Fitting an antibody to a VRR-NUC domain

A site that mixes proline-rich loops, a short strand and helices bearing both acidic and aromatic side chains poses an awkward chemical problem: a binder must cover its nonpolar patches without stranding the polar groups between them. Here that site belongs to a VRR-NUC domain-containing protein from a Caulobacteraceae bacterium, and the binder is an antibody Fv.

Target: MRREPLERTIVAKVMAQARSLGWWVMKTHGGSYGTVVGLPDVLAIKDGRAAWIEVKRPGCDPTRVQLHRQRELASFGCAVTTVTSAADARHFLESLQ

Starting Fv: VH: EVQLQQSGAELVKPGASVKISCKASGYTFTESSANWVKQSRGKSLEWIGYIDSEEGYTNYNQRFKGKATLTVDKSSSTAYIQLNSLTSEDSAVYYCARDEGWSPTLKEYWGQGTSVTVSS VL: DIVMTQTTSSLSASLGDRVTISCRASQDVTFKLNWYQQKPDGTVKLLLYYTKVLQSGVPSRFSGSGSGTDYSLTISNLEPEDIATYYCQQHQNGRATFGGGTKLEIK

Backbone model:
């Protein structure tokens, strides 16, 4: 079981917070045919800025593949973070404004 | 303004247990998730753990595993910490801190603190 | 555990001064760094989150900066109400640790 019910709930809350701040949001689907491995769970876009948000349960770390992907996305100028709560995600997005 | 109301001060004997409550006042949270923090007299704040109200998921500071048990009562929006096998080292002020993940105005609120004194 | 170090435990300053409080993490905390104010009566409030974002209702004379392992809180135009102890706190991956605190006193 790669995702626990709590992580799925956190993703939903993250997306709701991003929308309330005016970001366009999309949930990614890891492991789908033709997708890049290790993509963060949520992509948010506002005013031409891309923000990638990896979601983990409290006490869980990103995998090595996920960390590599985050560094790669950051090297292309995207804002990137890992969060364990909707509050973390909101705070991150507010810091970009 | 929203305030978190914690239960009153406790004076207890070594070996006893105490249970501290943390309830929202003035503003109703739909979720009762909480962080708990300890502060011994004259010392820094120390994070104890987190509990999620939806599924009761807990994440403890390793130092407090076996000492602290976090629970929630969703029907009353109340978070609890139980401290077991108390010693003088457990004498401290205990704080709860909560936010609401669904509110667009996400804010972190702190309780007033609950003093626990373990008699010498 | 990520250890947070505030090397200055106590700081004296005059009204109107600009003070800077430092905080160092034992490893990269990726901007997940909060600042808390504890008044002498024990009241704790979040001042800044995610390194530099002010909590609602916090005066703009408070500001934060930093990255990686090095973070700071700056208070400009110091006022009497700023007498407090200031704690940094990291929450990387949902596991929180606090610095030792810096007590600010007014001369």
């Amino acid at each position: 079981m790669r995702r626990e019910p709590l992580e799925r709930t956190i993703v939903a809350k993250v997306m709701a917070q991003a929308r309330s701040l005016g970001w366009w949001v999309m949930k990614t689907h890891g492991g789908s045919y033709g997708t890049v491995v290790g993509l963060p769970d949520v992509l948010a876009i506002k005013d031409g800025r891309a923000a990638w948000i990896e979601v983990k349960r409290p006490g869980c770390d990103p995998t090595r593949v996920q960390l590599h992907r985050q560094r790669e996305l950051a090297s292309f100028g995207c804002a990137v973070t890992t969060v364990t709560s909707a509050a973390d995600a909101r705070h991150f997005l507010e810091s970009l404004q | 303004e929203v305030q978190l109301q914690q239960s009153g001060a406790e004076l207890v004997k070594p070996g006893a247990s105490v249970k501290i409550s943390c309830k929202a006042s003035g503003y109703t949270f739909t979720e009762s998730s909480a962080n708990w923090v300890k502060q011994s007299r004259g010392k820094s704040l120390e994070w104890i753990g987190y509990i999620d109200s939806e599924e009761g998921y807990t994440n403890y500071n390793q130092r407090f595993k076996g000492k602290a048990t976090l629970t929630v009562d969703k029907s009353s929006s109340t978070a609890y910490i139980q401290l077991n096998s108390l010693t003088s080292e457990d004498s401290a002020v205990y704080y709860c801190a909560r936010d609401e993940g669904w509110s667009p105005t996400l804010k972190e609120y702190w309780g007033q603190g609950t003093s626990v004194t373990v008699s010498s | 555990d990520i250890v947070m170090t505030q090397t200055t435990s106590s700081l004296s300053a005059s009204l109107g001064d600009r003070v800077t409080i430092s905080c160092r993490a034992s490893q990269d905390v990726t901007f997940k760094l909060n600042w808390y104010q504890q008044k002498p009566d024990g009241t704790v409030k979040l001042l800044l989150y995610y390194t530099k974002v002010l909590q609602s209702g916090v005066p703009s004379r408070f500001s934060g900066s930093g990255s990686g392992t090095d973070y700071s809180l700056t208070i400009s135009n110091l006022e009497p109400e700023d007498i407090a102890t200031y704690y940094c706190q990291q929450h990387q991956n949902g596991r929180a640790t606090f610095g030792g605190g810096t007590k600010l006193e007014i001369k």

Numbering runs sequentially along each chain, not by an antibody scheme. All structures and binding effects here are computed, and none is measured. Each step modifies the reference, meaning the best design so far, and is compared with it.

We begin with heavy-chain Y57->T in CDR-H2. The tyrosine lies against target L6, R57 and P58 and hydrogen-bonds to the P58 backbone. The predicted effect is strongly negative. No reliable pose emerges, perhaps because threonine is too short to reach those residues.

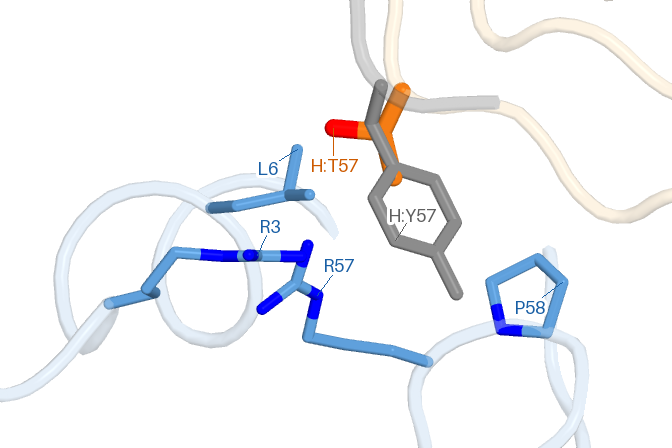
Heavy-chain Y57->T near target R3, L6, R57 and P58, with the old side chain gray, the new one orange and the target blue. Throughout, dashed lines are the polar contacts of just the one model drawn; only those that persist from model to model count as bonds in the text.

Light-chain V53->R replaces a CDR-L2 valine that rests on target S95. The result is a large predicted loss, again without a dependable pose. A long, charged side chain may fit poorly against this helix.

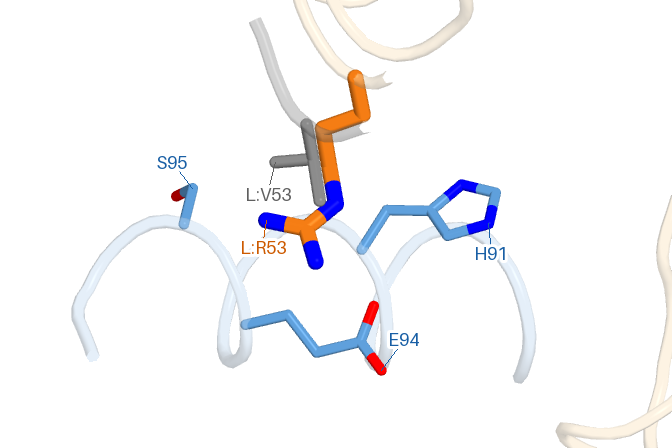
Light-chain V53->R near target H91, E94 and S95.

Heavy-chain L106->P alters a CDR-H3 leucine touching target Q17, A87 and R90. The variant is predicted to bind much more weakly and cannot be placed with confidence. Proline restricts the backbone and lacks an amide hydrogen, so it may distort the loop.

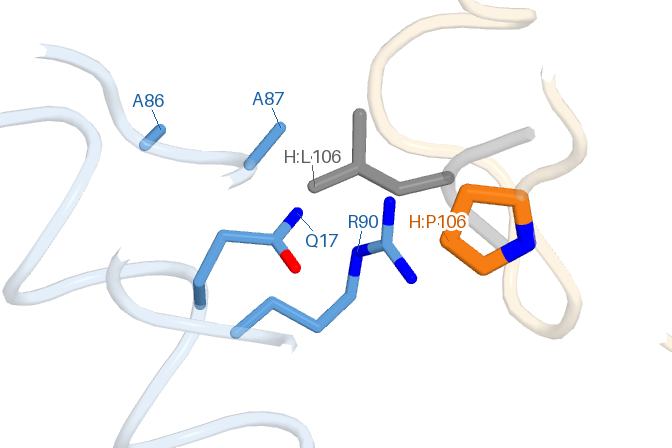
Heavy-chain L106->P near target Q17, A86, A87 and R90.

In CDR-L1, light-chain K32->T removes a lysine that hydrogen-bonds to target T81 and the backbone of T82. It comes out far behind in the prediction, with the pose uncertain. Threonine probably cannot reach the strand as lysine does.

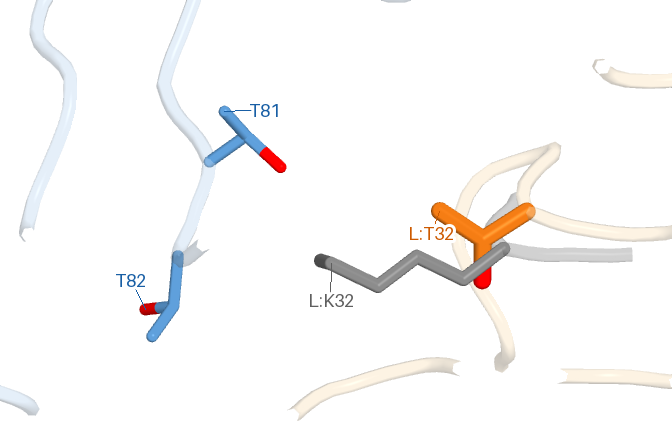
Light-chain K32->T near target T81 and T82.

Light-chain H91->Y changes a CDR-L3 histidine that hydrogen-bonds to target D88. The swap is predicted to be beneficial and enters the reference. The tyrosine packs against D88, light-chain K32 gains a salt bridge to that aspartate, and heavy-chain E55 gains a hydrogen bond to the target L6 backbone. The benefit may come from this resettling as much as from the ring itself.

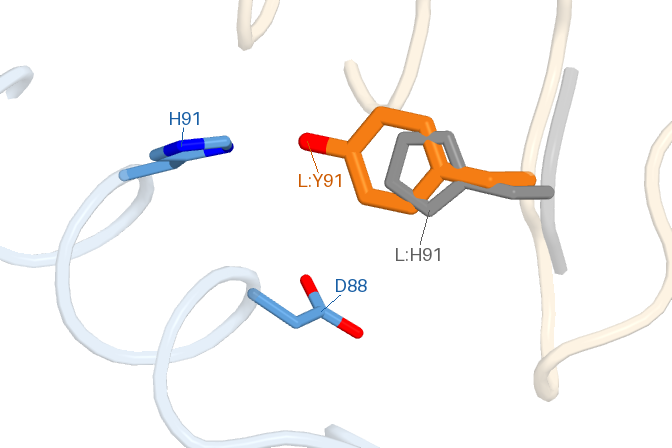
Light-chain H91->Y near target D88 and H91.

Light-chain T30->Q lengthens a CDR-L1 residue that has no persistent target contact. The predicted effect is negative. The glutamine finds no lasting partner either, and heavy-chain D52 loses touch with target L6, though the contacts do not show why.

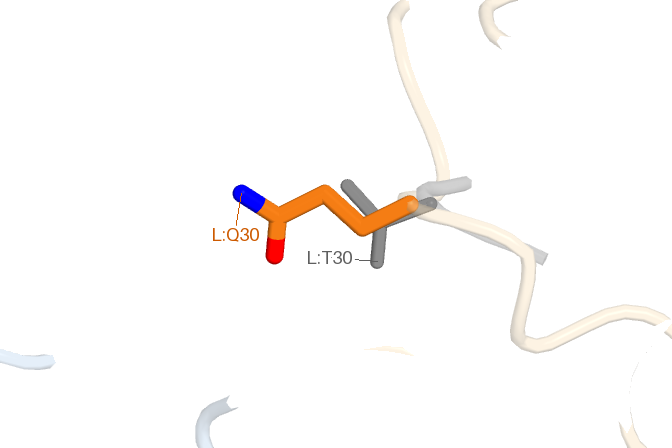
Light-chain T30->Q, with no target residue close enough to be drawn.

Next is heavy-chain Y57->S + light-chain Y49->F. The first tyrosine still covers target L6, R57 and P58; the second, a framework residue, lies against target H91 and E94 and hydrogen-bonds to E94. The pair is predicted to be strongly deleterious, and no trustworthy pose results. Serine echoes the earlier shortening to threonine, but the two swaps cannot be separated.

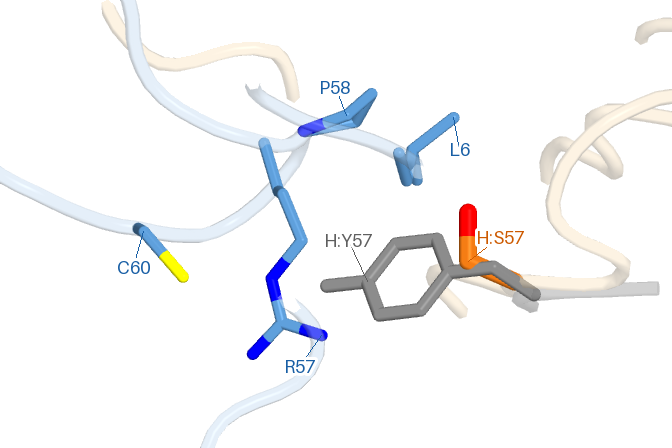
Heavy-chain Y57->S near target L6, R57, P58 and C60, with the variant laid onto the earlier pose.

Light-chain N93->Y replaces a CDR-L3 asparagine that hydrogen-bonds to target D61 and, backbone to backbone, to G59. This is a predicted gain and becomes the reference. The backbone bond survives, and the ring now spreads over target D61, P62 and T82. Aromatic rings pack well against proline, which probably helps offset what CDR-H3 gives up at target A12 and Q17.

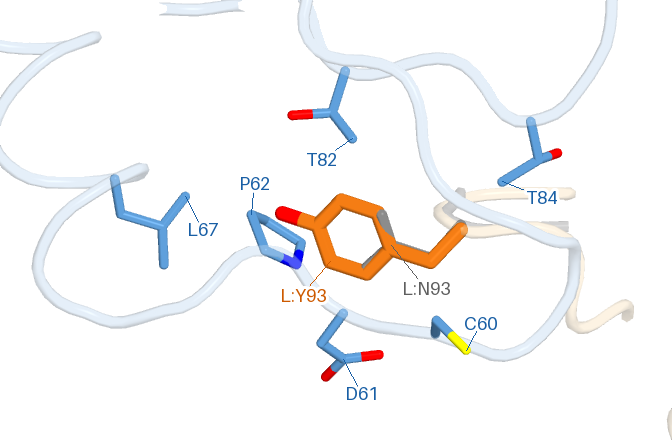
Light-chain N93->Y near target D61, P62, L67 and T82.

Light-chain Y49->H + Y93->N exchanges the tyrosine resting on target H91 and the one covering D61, P62 and T82. The design falls far behind in the prediction. The histidine touches and hydrogen-bonds to target H91, while the asparagine regains its bond to D61 but abandons P62 and T82. Undoing the previous gain likely contributes; the histidine's share is unknown.

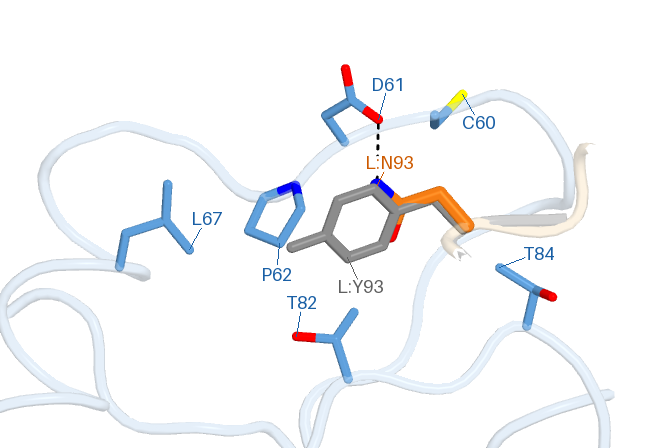
Light-chain Y93->N near target D61, P62, L67 and T82.

Heavy-chain L106->N changes a leucine that by now has no stable hold on the target. The outcome is a predicted loss. The asparagine touches target R90, and light-chain Y49 recovers its hydrogen bond to target E94, so the contacts offer no explanation. Taken with the proline result, this suggests that leucine helps shape the loop.

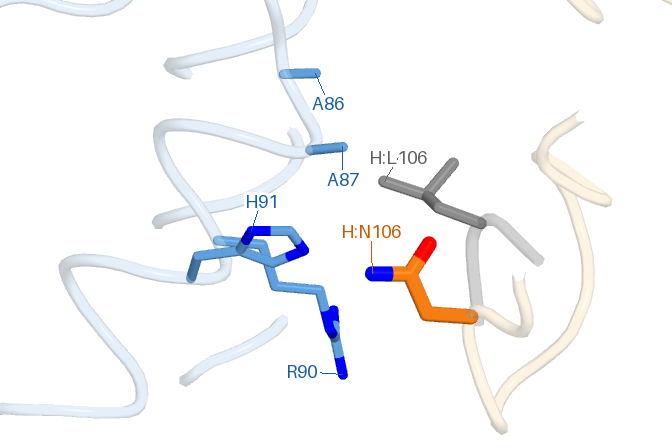
Heavy-chain L106->N near target A86, A87, R90 and H91.

Light-chain Y50->N removes a CDR-L2 ring lying across target H91, F92 and S95. The variant is predicted to bind far more weakly. Asparagine still touches H91 and hydrogen-bonds to its backbone and to S95, but it leaves F92. Polar bonds seem a poor substitute for aromatic packing here.

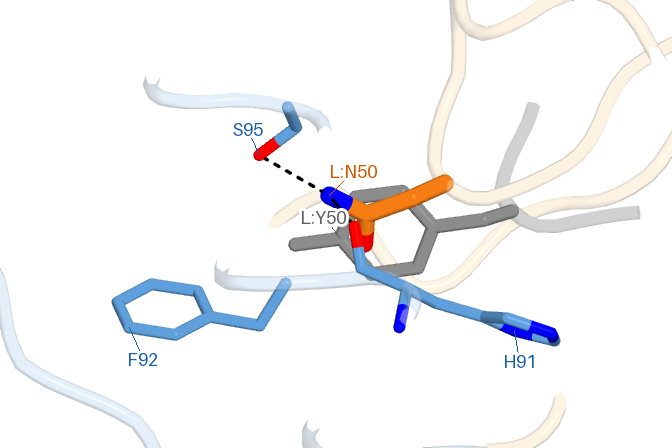
Light-chain Y50->N near target H91, F92 and S95.

Light-chain Y91->E replaces a tyrosine that now only grazes target D88 and H91. The predicted effect is strongly negative. The glutamate merely brushes target H91, and a carboxylate so near D88 is probably repelled, a problem neither histidine nor tyrosine has.

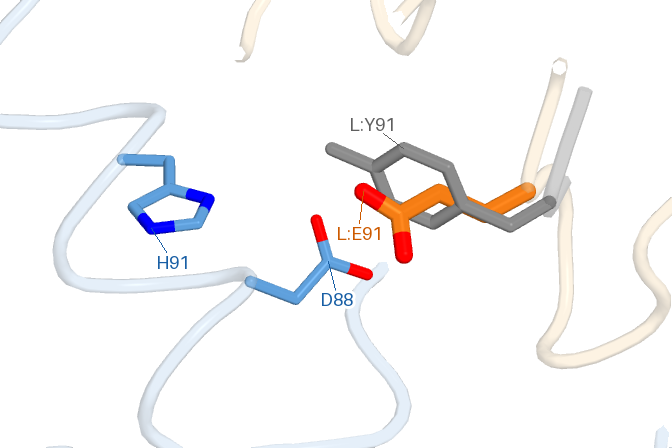
Light-chain Y91->E near target D88 and H91.

Heavy-chain Y57->E revisits the tyrosine on target L6, R57 and P58. The swap is predicted to be highly deleterious. Glutamate keeps only the L6 contact and forms no salt bridge with R57, suggesting that this patch favors nonpolar bulk over negative charge.

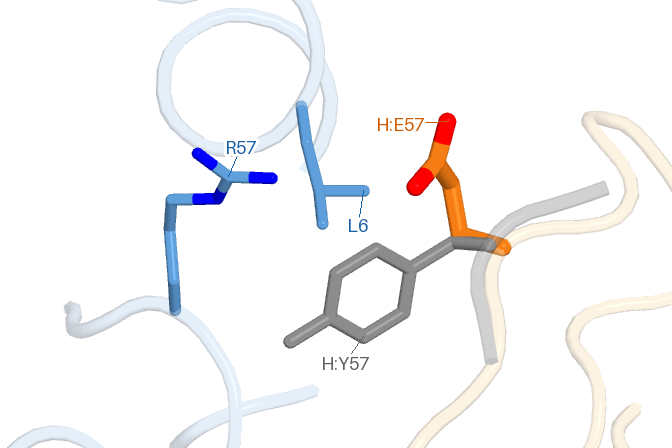
Heavy-chain Y57->E near target L6 and R57, with the old binder laid onto the new pose.

Light-chain Y50->G strips away the side chain covering target H91, F92 and S95. It comes out behind in the prediction, though less severely than asparagine. Glycine scarcely reaches H91, again pointing to the value of the ring. It may cost less because it puts no polar side chain against the patch.

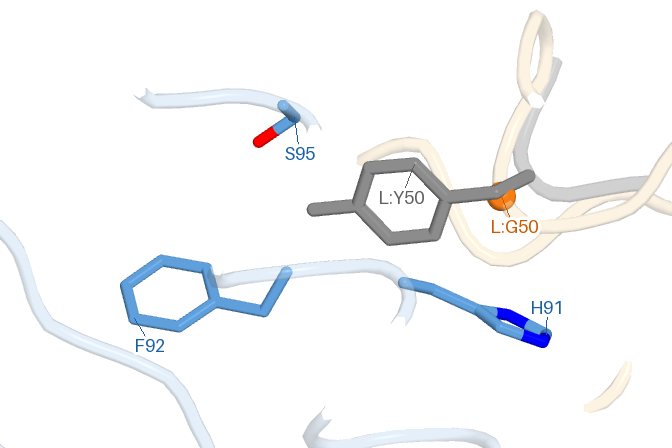
Light-chain Y50->G near target H91, F92 and S95.

Heavy-chain W102->D + light-chain T30->Q changes a CDR-H3 tryptophan resting on target K13 and a threonine still without a lasting contact. The pair comes out ahead in the prediction, and both swaps join the reference. The aspartate only skims target S85, A86 and A87, while the glutamine now packs against T81 and hydrogen-bonds to Q70 and the T82 backbone. In CDR-H2, heavy-chain N59 leaves target P58, and heavy-chain Y57 now sits on target P5. The glutamine alone was a predicted loss in an earlier reference, so its new contacts may depend on a shifted pose, and neither swap can take sole credit.

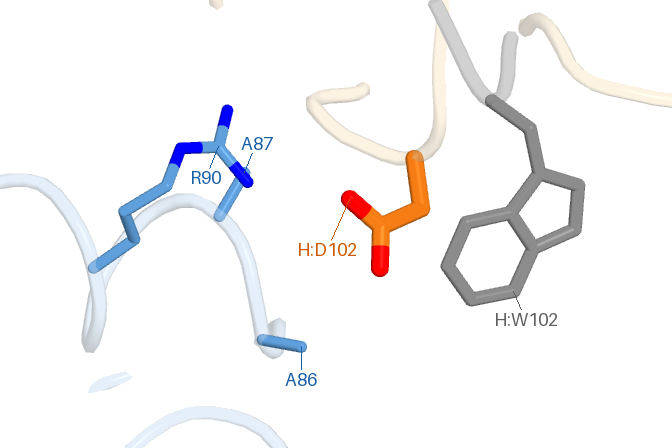
Heavy-chain W102->D near target A86, A87 and R90, with the old binder laid onto the new pose.

Heavy-chain Y57->M replaces the ring now on target P5. The swap is predicted to be neutral, and the reference keeps tyrosine. Methionine settles against target L6, apparently trading one nonpolar contact for another.

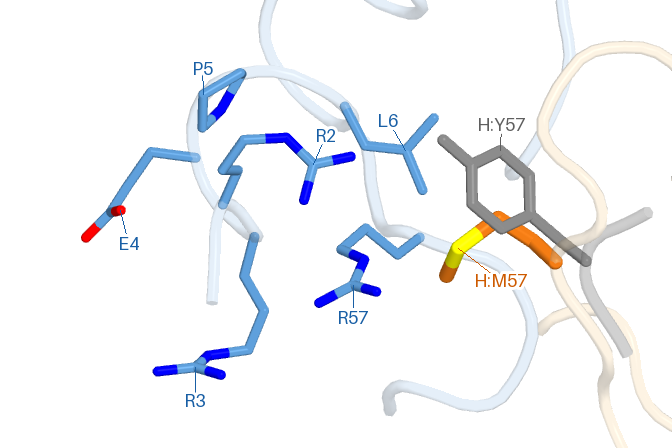
Heavy-chain Y57->M near target R3, E4, P5 and L6.

Light-chain G94->T adds a side chain to a CDR-L3 glycine that lightly touches target P58, G59 and T84. The predicted loss is large. Threonine just grazes target D61, and although heavy-chain N59 returns to target P58, light-chain Q30 loses its hold on target Q70, T81 and T82. A branched residue may strain this loop or push the light chain out of position.

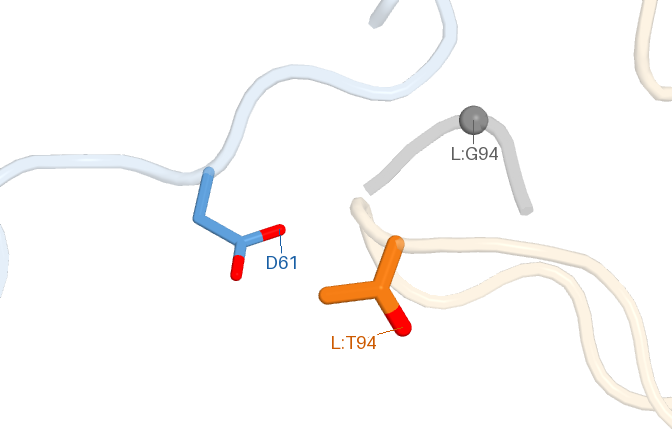
Light-chain G94->T near target D61, with the old binder laid onto the new pose.

Heavy-chain Y57->L offers another replacement for the ring on target P5. The prediction is essentially unchanged, so tyrosine stays. Leucine packs against target E4 and P5. As with methionine, a sizeable nonpolar side chain seems sufficient in this pose, although the small and acidic replacements were tested only in earlier references.

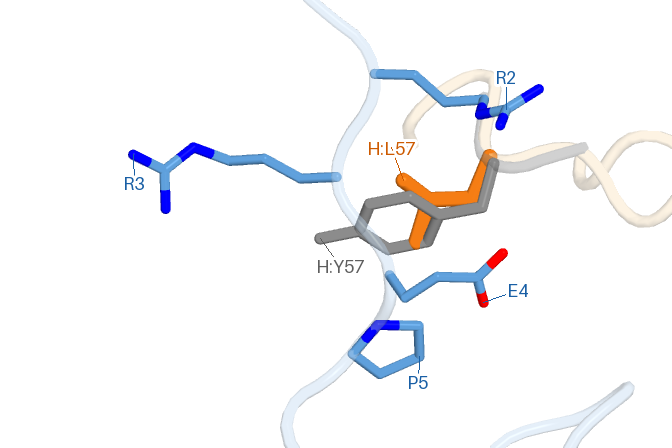
Heavy-chain Y57->L near target R2, R3, E4 and P5.

The best design overall carries heavy-chain W102->D + light-chain T30->Q + H91->Y + N93->Y. It is predicted to bind much more tightly than the start, with a confidently modelled interface.

Final Fv: VH: EVQLQQSGAELVKPGASVKISCKASGYTFTESSANWVKQSRGKSLEWIGYIDSEEGYTNYNQRFKGKATLTVDKSSSTAYIQLNSLTSEDSAVYYCARDEGDSPTLKEYWGQGTSVTVSS VL: DIVMTQTTSSLSASLGDRVTISCRASQDVQFKLNWYQQKPDGTVKLLLYYTKVLQSGVPSRFSGSGSGTDYSLTISNLEPEDIATYYCQQYQYGRATFGGGTKLEIK

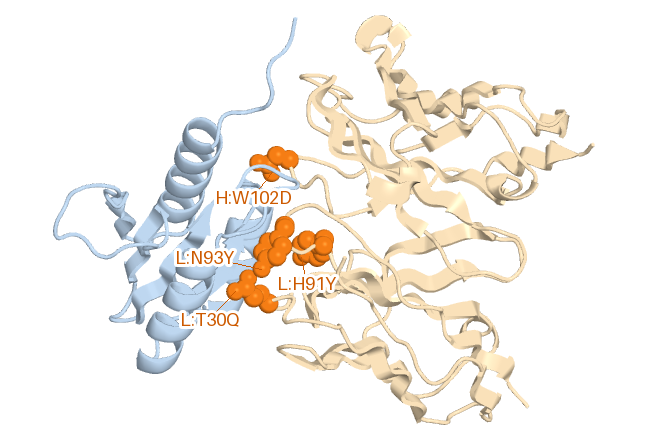
The whole final complex, with the target pale blue, the binder pale orange and side chains that differ from the start as orange spheres.

For this target, the predictions favor an interface carried mainly by the light chain. They favor aromatic rings at light-chain Y50, over target H91, F92 and S95, and at light-chain Y93, over target D61, P62 and T82. The target strand at T81 and T82 suits long hydrogen-bond donors: light-chain K32 and, in the final combination with heavy-chain D102, light-chain Q30. Beside target D88, light-chain position 91 does best with tyrosine, while heavy-chain position 57 accepts tyrosine, methionine or leucine near the target's N-terminus. Light-chain R95 pairs with target D61, light-chain Y49 rests on target H91 and heavy-chain Y50 on target P58, but none was tested alone.

The predictions argue against acids at light-chain 91 or heavy-chain 57, against shortening heavy-chain Y57 to a small polar residue, and against trading light-chain K32 or Y50 for something short. They also favor keeping light-chain V53, light-chain G94 and heavy-chain L106, where replacements bring predicted losses even though these residues end up making little direct contact.